# Substitutions in a minibinder against a bacterial nucleotidyltransferase

The target is a bacterial nucleotidyltransferase, or possibly one domain of it. Its binding site is mostly helical, with exposed hydrophobic side chains among polar and charged ones.

Target sequence: MNPKKRDNFLKALDSLEEAIALPIENQRDIAGIIKNFEFVYELGWKFLKAYLEDQGMESGSPKDVLTKAFQSKIINDEKIWLEIIQARNLSVHTYDRELAEKLVSNIKNDYMNSFRELKNIH

Starting binder, 68 residues: METIVEKLQKEAKKYYKEFVELSKKAKGAEILINHVKNLYDKDMVADFDEDELKLLIDFIQFAIKQLQ

Structure prediction before any mutation:
């Protein structure tokens, strides 16, 4: 597998880690965290896809990649990753402050652990 | 002849230069600014595929709008 995919994901994840550790002071901070999340998600599922293909598995959509990763015991919780897909699809419409704040809370409390699990893939 | 990836890399560089100038004047957007700078990493951009470059360009354009 191309190690650059893993390295790129880890750099994006480190950036998101840094962002969520800071106080949120305004709507631009919220938007920044959500955009960080979008990148971590895209690089994460594409990293998983590259890993599965290196193992000889075919894969297509993000959902297909995540299902196969779960079946192969590469990730531990398919349900949380399906929530992450839904959150990513909704993130492009986070102009409602309450929805955006809820998304940031879910990122911090629920989704970060799933992204961190991908560090275990070599 | 220039590939689509090379064209997108040049486009990303153009928008990033505009972003950098705007970021020098901005107040109160440190999370957004830091994330764009972290993602516009020479080694990462060189490795990005077409879809990743399009996402990067979209993100830089979003940041430019927030800083204007």
């Amino acid at each position: 597998m191309n190690p650059k995919k893993r390295d790129n994901f880890l750099k994006a994840l480190d950036s998101l880690e840094e962002a969520i550790a800071l106080p949120i002071e305004n709507q631009r901070d919220i938007a920044g965290i959500i955009k960080n999340f979008e990148f971590v998600y895209e690089l994460g599922w594409k990293f998983l896809k590259a890993y599965l293909e290196d193992q000889g598995m075919e894969s297509g959509s993000p959902k297909d990649v995540l299902t196969k990763a779960f079946q192969s015991k590469i990730i531990n919780d398919e349900k949380i990753w399906l929530e992450i897909i839904q959150a990513r699809n909704l993130s492009v419409h986070t102009y409602d402050r309450e929805l955006a704040e809820k998304l940031v809370s879910n990122i911090k409390n629920d989704y970060m652990n799933s992204f961190r699990e991908l560090k275990n893939i070599h | 002849m220039e590939t689509i990836v090379e064209k997108l890399q040049k486009e990303a560089k153009k928008y990033y230069k505009e972003f950098v100038e705007l970021s020098k004047k901005a107040k109160g957007a440190e999370i957004l600014i830091n994330h764009v700078k972290n993602l516009y990493d020479k080694d990462m951009v060189a490795d990005f595929d077409e879809d990743e470059l399009k996402l990067l360009i979209d993100f830089i354009q979003f940041a430019i709008k927030q800083l204007q």

Binder helices 2 and 3 and their connecting loop cover the site. Binder L39, F48, L55, L56 and F59 surround target F39, while acidic binder residues pair with target K11, K35 and K46.

All structures and outcomes here are computational predictions, not measurements. Each trial modifies the best design so far, called the template, and is compared with it.

## Trial 1: L55S

The binder is altered by L55S, and its predicted grip on the target loosens. In helix 3, leucine rests against target F39 and E42, whereas serine reaches only F39. The small polar side chain probably covers this surface less well, and leucine stays.

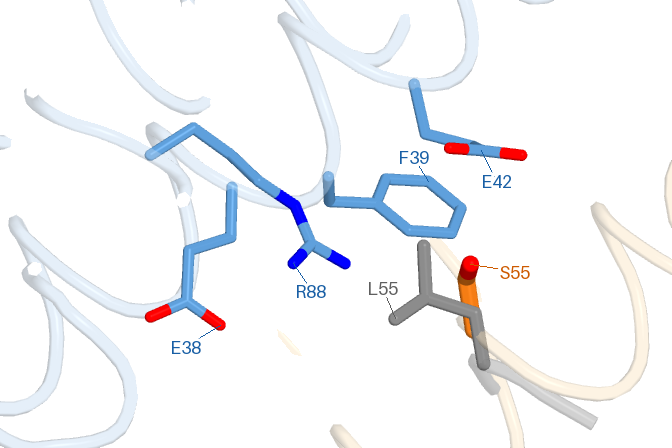
Binder L55S near target E38, F39, E42 and R88, with the old side chain gray, the new one orange and target residues blue. Here and below, any dashes link polar atoms that lie close in one sampled model; a bond that most other predictions lack is treated as absent in the text.

## Trial 2: N38D

For N38D, the prediction is better binding. The helix 2 asparagine only grazes target S15 and E18, while aspartate forms a hydrogen bond to S15. That bond may outweigh both the nearby negative charge of E18 and the loss of salt bridges from binder D41 and D58. N38D enters the template.

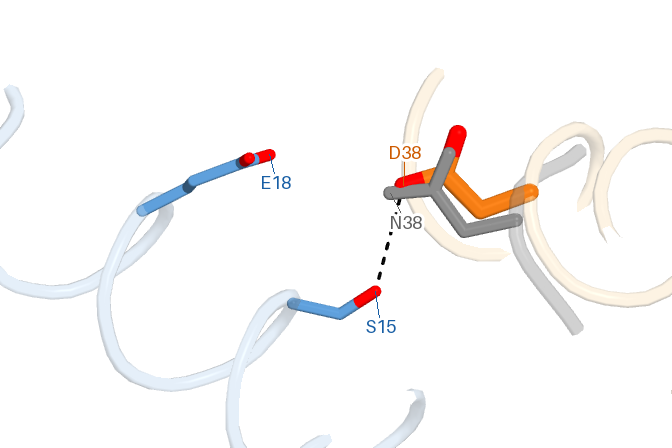
Binder N38D beside target S15 and E18.

## Trial 3: L55S

On the template carrying D38, L55S appears to compromise predicted binding severely. Leucine again lies against target F39 and E42, but the serine variant cannot be placed reliably on the target, so its contacts cannot be interpreted. L55 is retained.

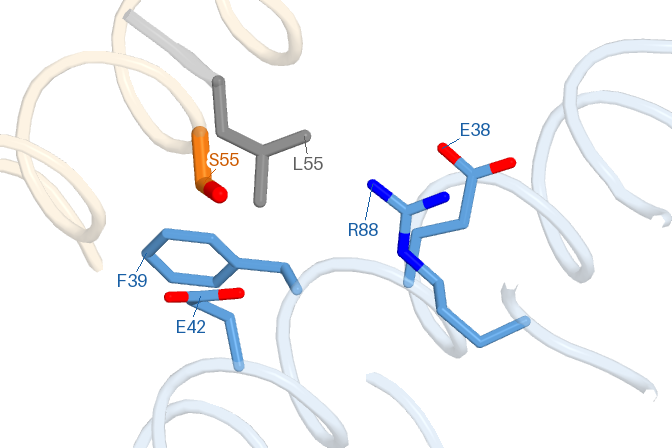
Binder L55S with target E38, F39, E42 and R88.

## Trial 4: H35S

H35S, applied to helix 2, yields a binder predicted to be tighter. Serine keeps histidine's hydrogen bond to target N36 but gives up its packing there. Binder I31 gains contacts with target A19 and I33, suggesting that the smaller residue lets the helix settle against this hydrophobic patch. H35S is carried forward.

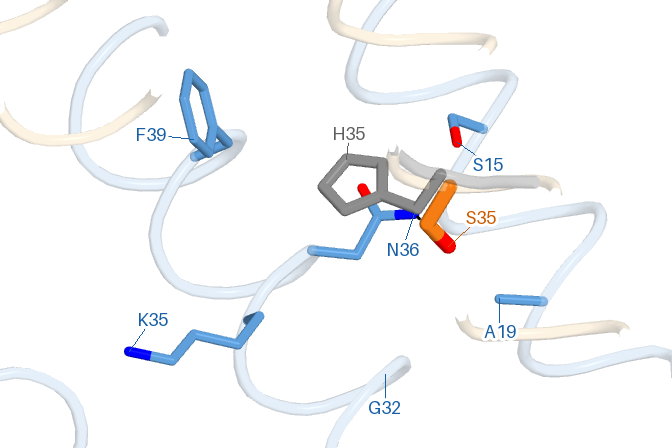
Binder H35S among target S15, A19, G32, K35, N36 and F39.

## Trial 5: I31L

The I31L variant is predicted to engage the target about as strongly as the template. Both side chains reach from helix 2 to target A19, L22, D29, G32 and I33. The patch seems to accept either branching pattern at this size, and the template keeps isoleucine.

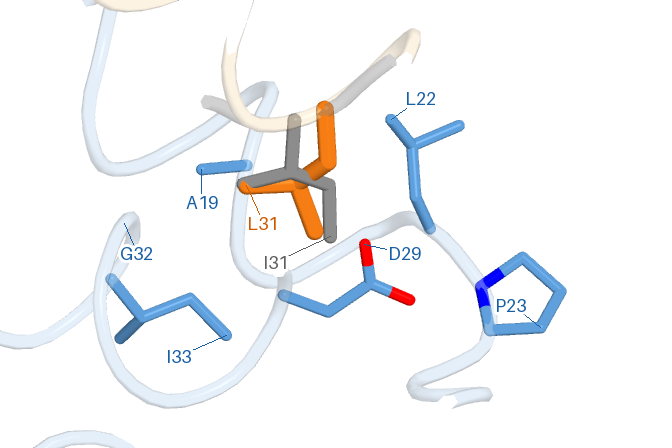
Binder I31L among target A19, L22, P23, D29, G32 and I33.

## Trial 6: F48Y

The binder's connecting loop receives F48Y, which tightens its modelled grip. Both rings lie against target F39 and L43, and the added hydroxyl has no evident hydrogen-bond partner on the target. Binder S35 gains packing with target N36, while binder F59 loses contact with target F39. These mixed changes do not clearly explain the gain. Y48 joins the template.

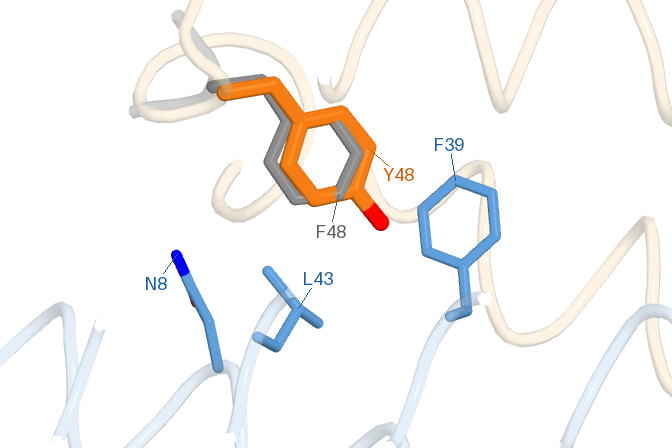
Binder F48Y near target N8, F39 and L43.

## Trial 7: D51N

For D51N, the expected result is little change in binding. In helix 3, aspartate forms a salt bridge with target K46 but also sits near the negative target E42. Neutral asparagine hardly reaches either, so the lost attraction and the relieved repulsion may cancel. D51 stays.

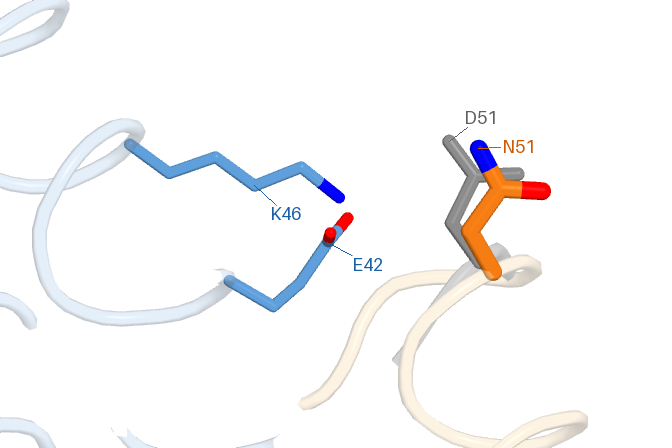
Binder D51N beside target E42 and K46.

## Trial 8: Y48L

In the calculations, Y48L appears to compromise binding. Tyrosine spans target F39 and L43 from the loop, whereas leucine touches only F39, and binder S35 no longer nestles against target N36. Leucine may lose part of the ring's coverage without finding a new partner. The template is unchanged.

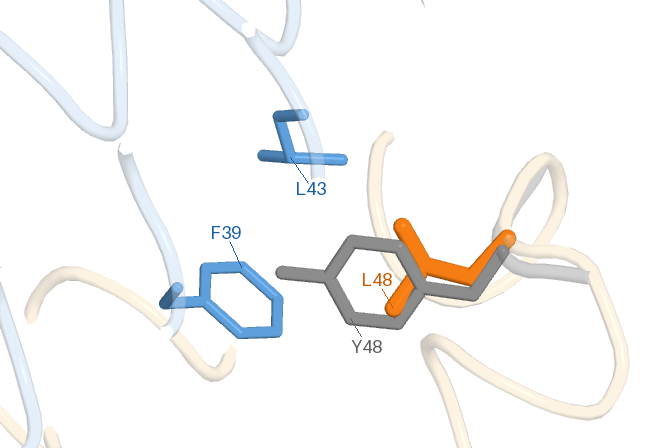
Binder Y48L beside target F39 and L43.

## Trial 9: A29G and Y48V

A29G and Y48V, applied together, yield a tighter predicted binder. In the loop before helix 2, alanine brushes target R28, and glycine is similarly peripheral to target R28 and D29. At binder position 48, valine exchanges tyrosine's contacts with target F39 and L43 for packing against target N8.

Target S15 now forms a hydrogen bond with binder S35 in place of D38, and binder K42 gains a backbone hydrogen bond with target K11. This trial alone cannot divide the credit between the substitutions, and both are carried forward.

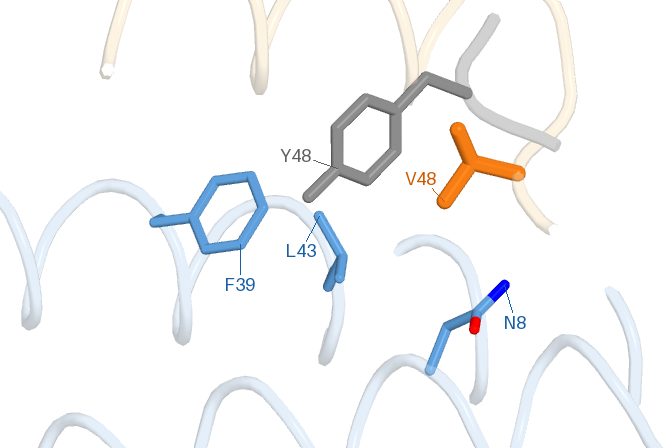
Binder Y48V near target N8, F39 and L43.

## Trial 10: V48Y

The V48Y variant is predicted to engage the target less strongly than the template. Tyrosine returns to target F39 and L43 and gives up target N8. The hydrogen bonds from binder S35 to target S15 and from binder K42 to target K11 disappear. Because binder G29 remains, this comparison isolates a benefit of valine, which may let helix 2 seat more favorably. V48 stays.

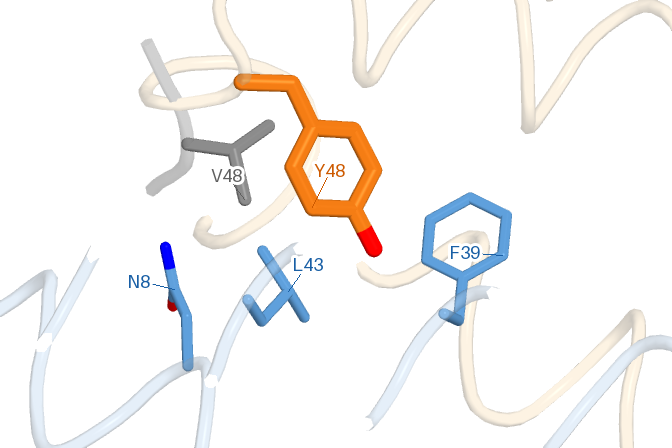
Binder V48Y near target N8, F39 and L43.

## Trial 11: V48M

The binder is altered by V48M, and its computed grip loosens greatly. Methionine contacts target F39 instead of N8, and the same hydrogen bonds to target S15 and K11 are lost. Hydrophobicity alone seems insufficient here, and the compact, beta-branched valine is retained.

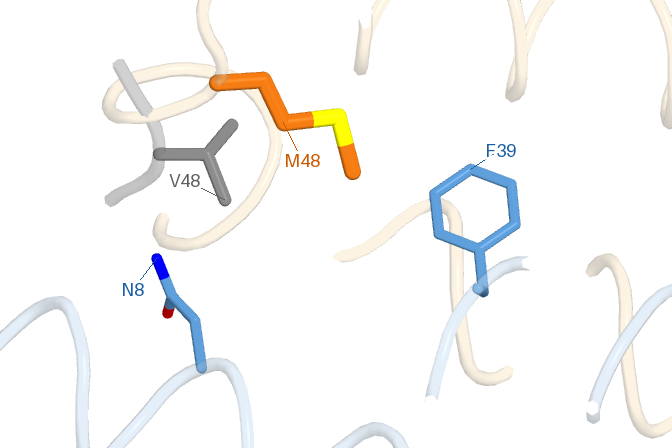
Binder V48M beside target N8 and F39.

## Trial 12: D58E

For D58E, predicted binding is about the same. The helix 3 aspartate forms a salt bridge with target K35, which the longer glutamate only skims. The close pairing may matter little, or a nearby negative charge may suffice. The template keeps D58.

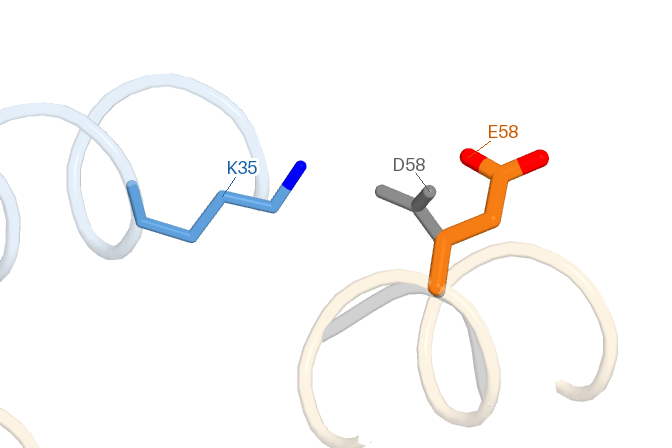
Binder D58E beside target K35.

## Trial 13: F59I

In the model, F59I appears to weaken binding sharply. From helix 3, phenylalanine lies across target K35, N36 and F39, while isoleucine misses N36. Binder S35 also loses its bond to target S15, and binder V48 leaves target N8. Replacing the flat ring with a shorter, branched group seems to shift the wider interface. F59 stays.

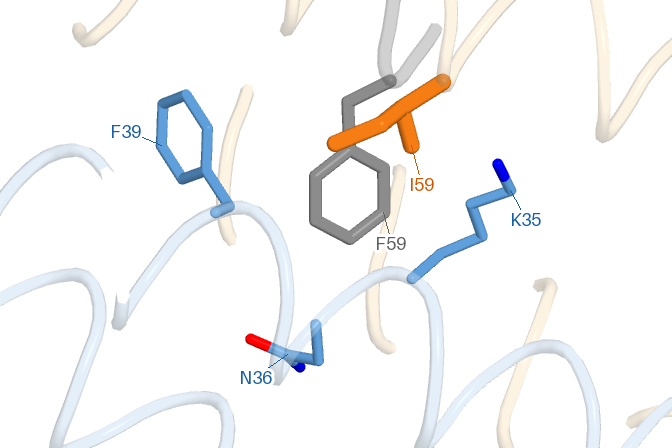
Binder F59I against target K35, N36 and F39.

## Trial 14: S35N

S35N, applied to the template, yields a far looser predicted binder. Serine bridges target S15 and N36 with hydrogen bonds. Asparagine bonds to and presses against N36 and adds a bond to the backbone of target G32, but loses S15. Binder I31 also loses contact with G32. As with histidine, extra bulk may hinder the seating of helix 2, and serine is kept.

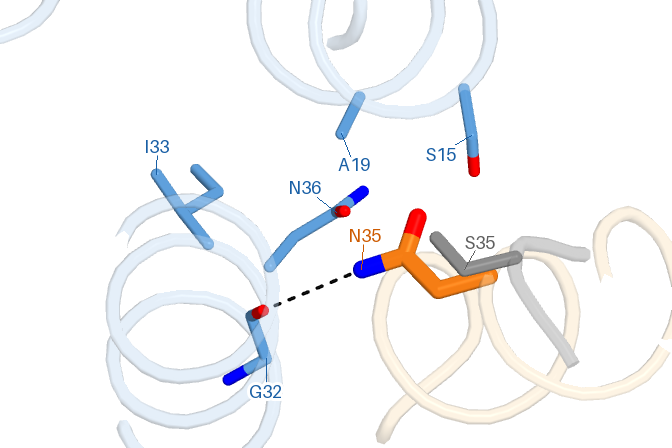
Binder S35N among target S15, A19, G32, I33 and N36.

## Trial 15: D58Y

The D58Y variant is predicted to engage the target far less strongly than the template. Tyrosine removes the charge that pairs with target K35 and adds a bulky ring. Either could be responsible, but the modelled complex is too uncertain to tell. D58 remains.

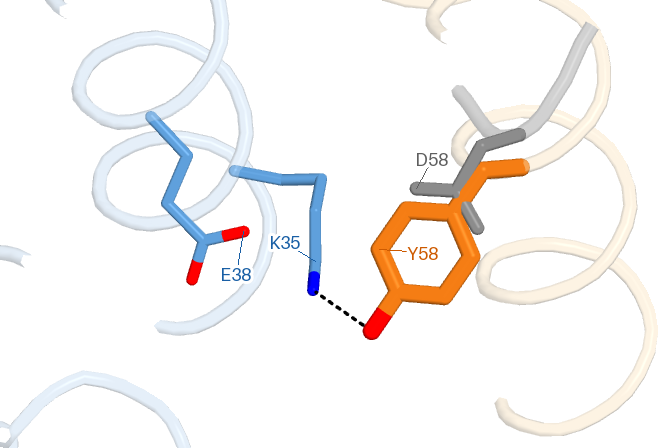
Binder D58Y near target K35 and E38.

## Trial 16: F59L

The binder receives F59L, which greatly loosens its predicted grip. Of the ring's partners, target K35, N36 and F39, leucine keeps only K35. The salt bridge from binder K42 to target D14 is also lost. Together with F59I, this suggests that the surface prefers a broad aromatic side chain. F59 is retained.

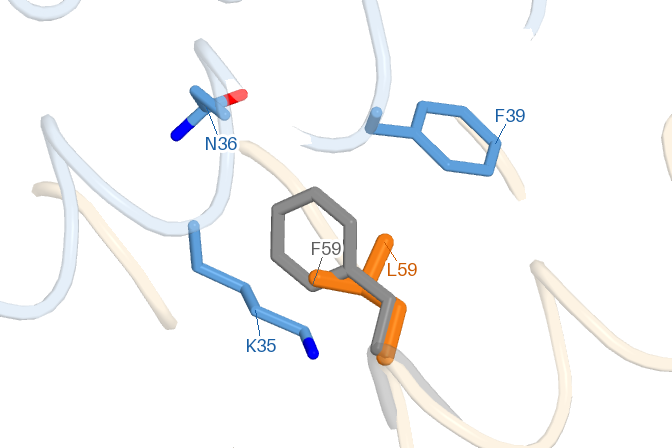
Binder F59L with target K35, N36 and F39.

## The resulting design

The best design comes from trial 9. It carries A29G, H35S, N38D and F48V relative to the starting binder and is predicted to bind far better, with a confidently modelled interface.

Final sequence: METIVEKLQKEAKKYYKEFVELSKKAKGGEILINSVKDLYDKDMVADVDEDELKLLIDFIQFAIKQLQ

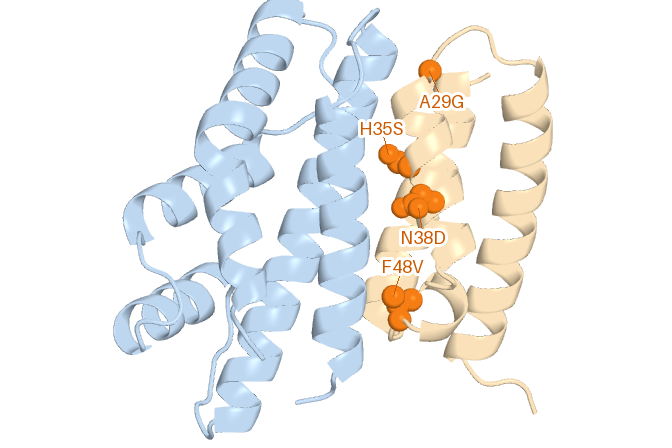
The whole final complex, with the target pale blue, the binder pale orange and side chains that differ from the start as orange spheres.

## What the target wants from a binder

The predictions favor hydrophobic cover around target F39, supplied by binder L39, M44, L55, L56 and F59. Of these, only L55 and F59 are tested, and the results favor a sizeable nonpolar side chain at 55 and an aromatic ring at 59. Isoleucine and leucine at binder position 31 serve about equally on the patch around target A19, L22 and I33.

Smaller residues are favored at binder position 35, where serine links target S15 and N36, and at position 48, where valine meets target N8. Valine is tested only alongside binder G29, whose own contribution is unresolved. Aspartate is preferred to asparagine at binder position 38, although its bond to target S15 does not persist in the final design.

Acidic binder residues D47, D49, E52 and D58 complement the target's lysines, though individual salt bridges can be dispensable, as D51N and D58E suggest. On the binder, the predictions argue against serine at 55, isoleucine or leucine at 59, histidine or asparagine at 35, tyrosine at 58, and side chains larger than valine at 48, especially methionine.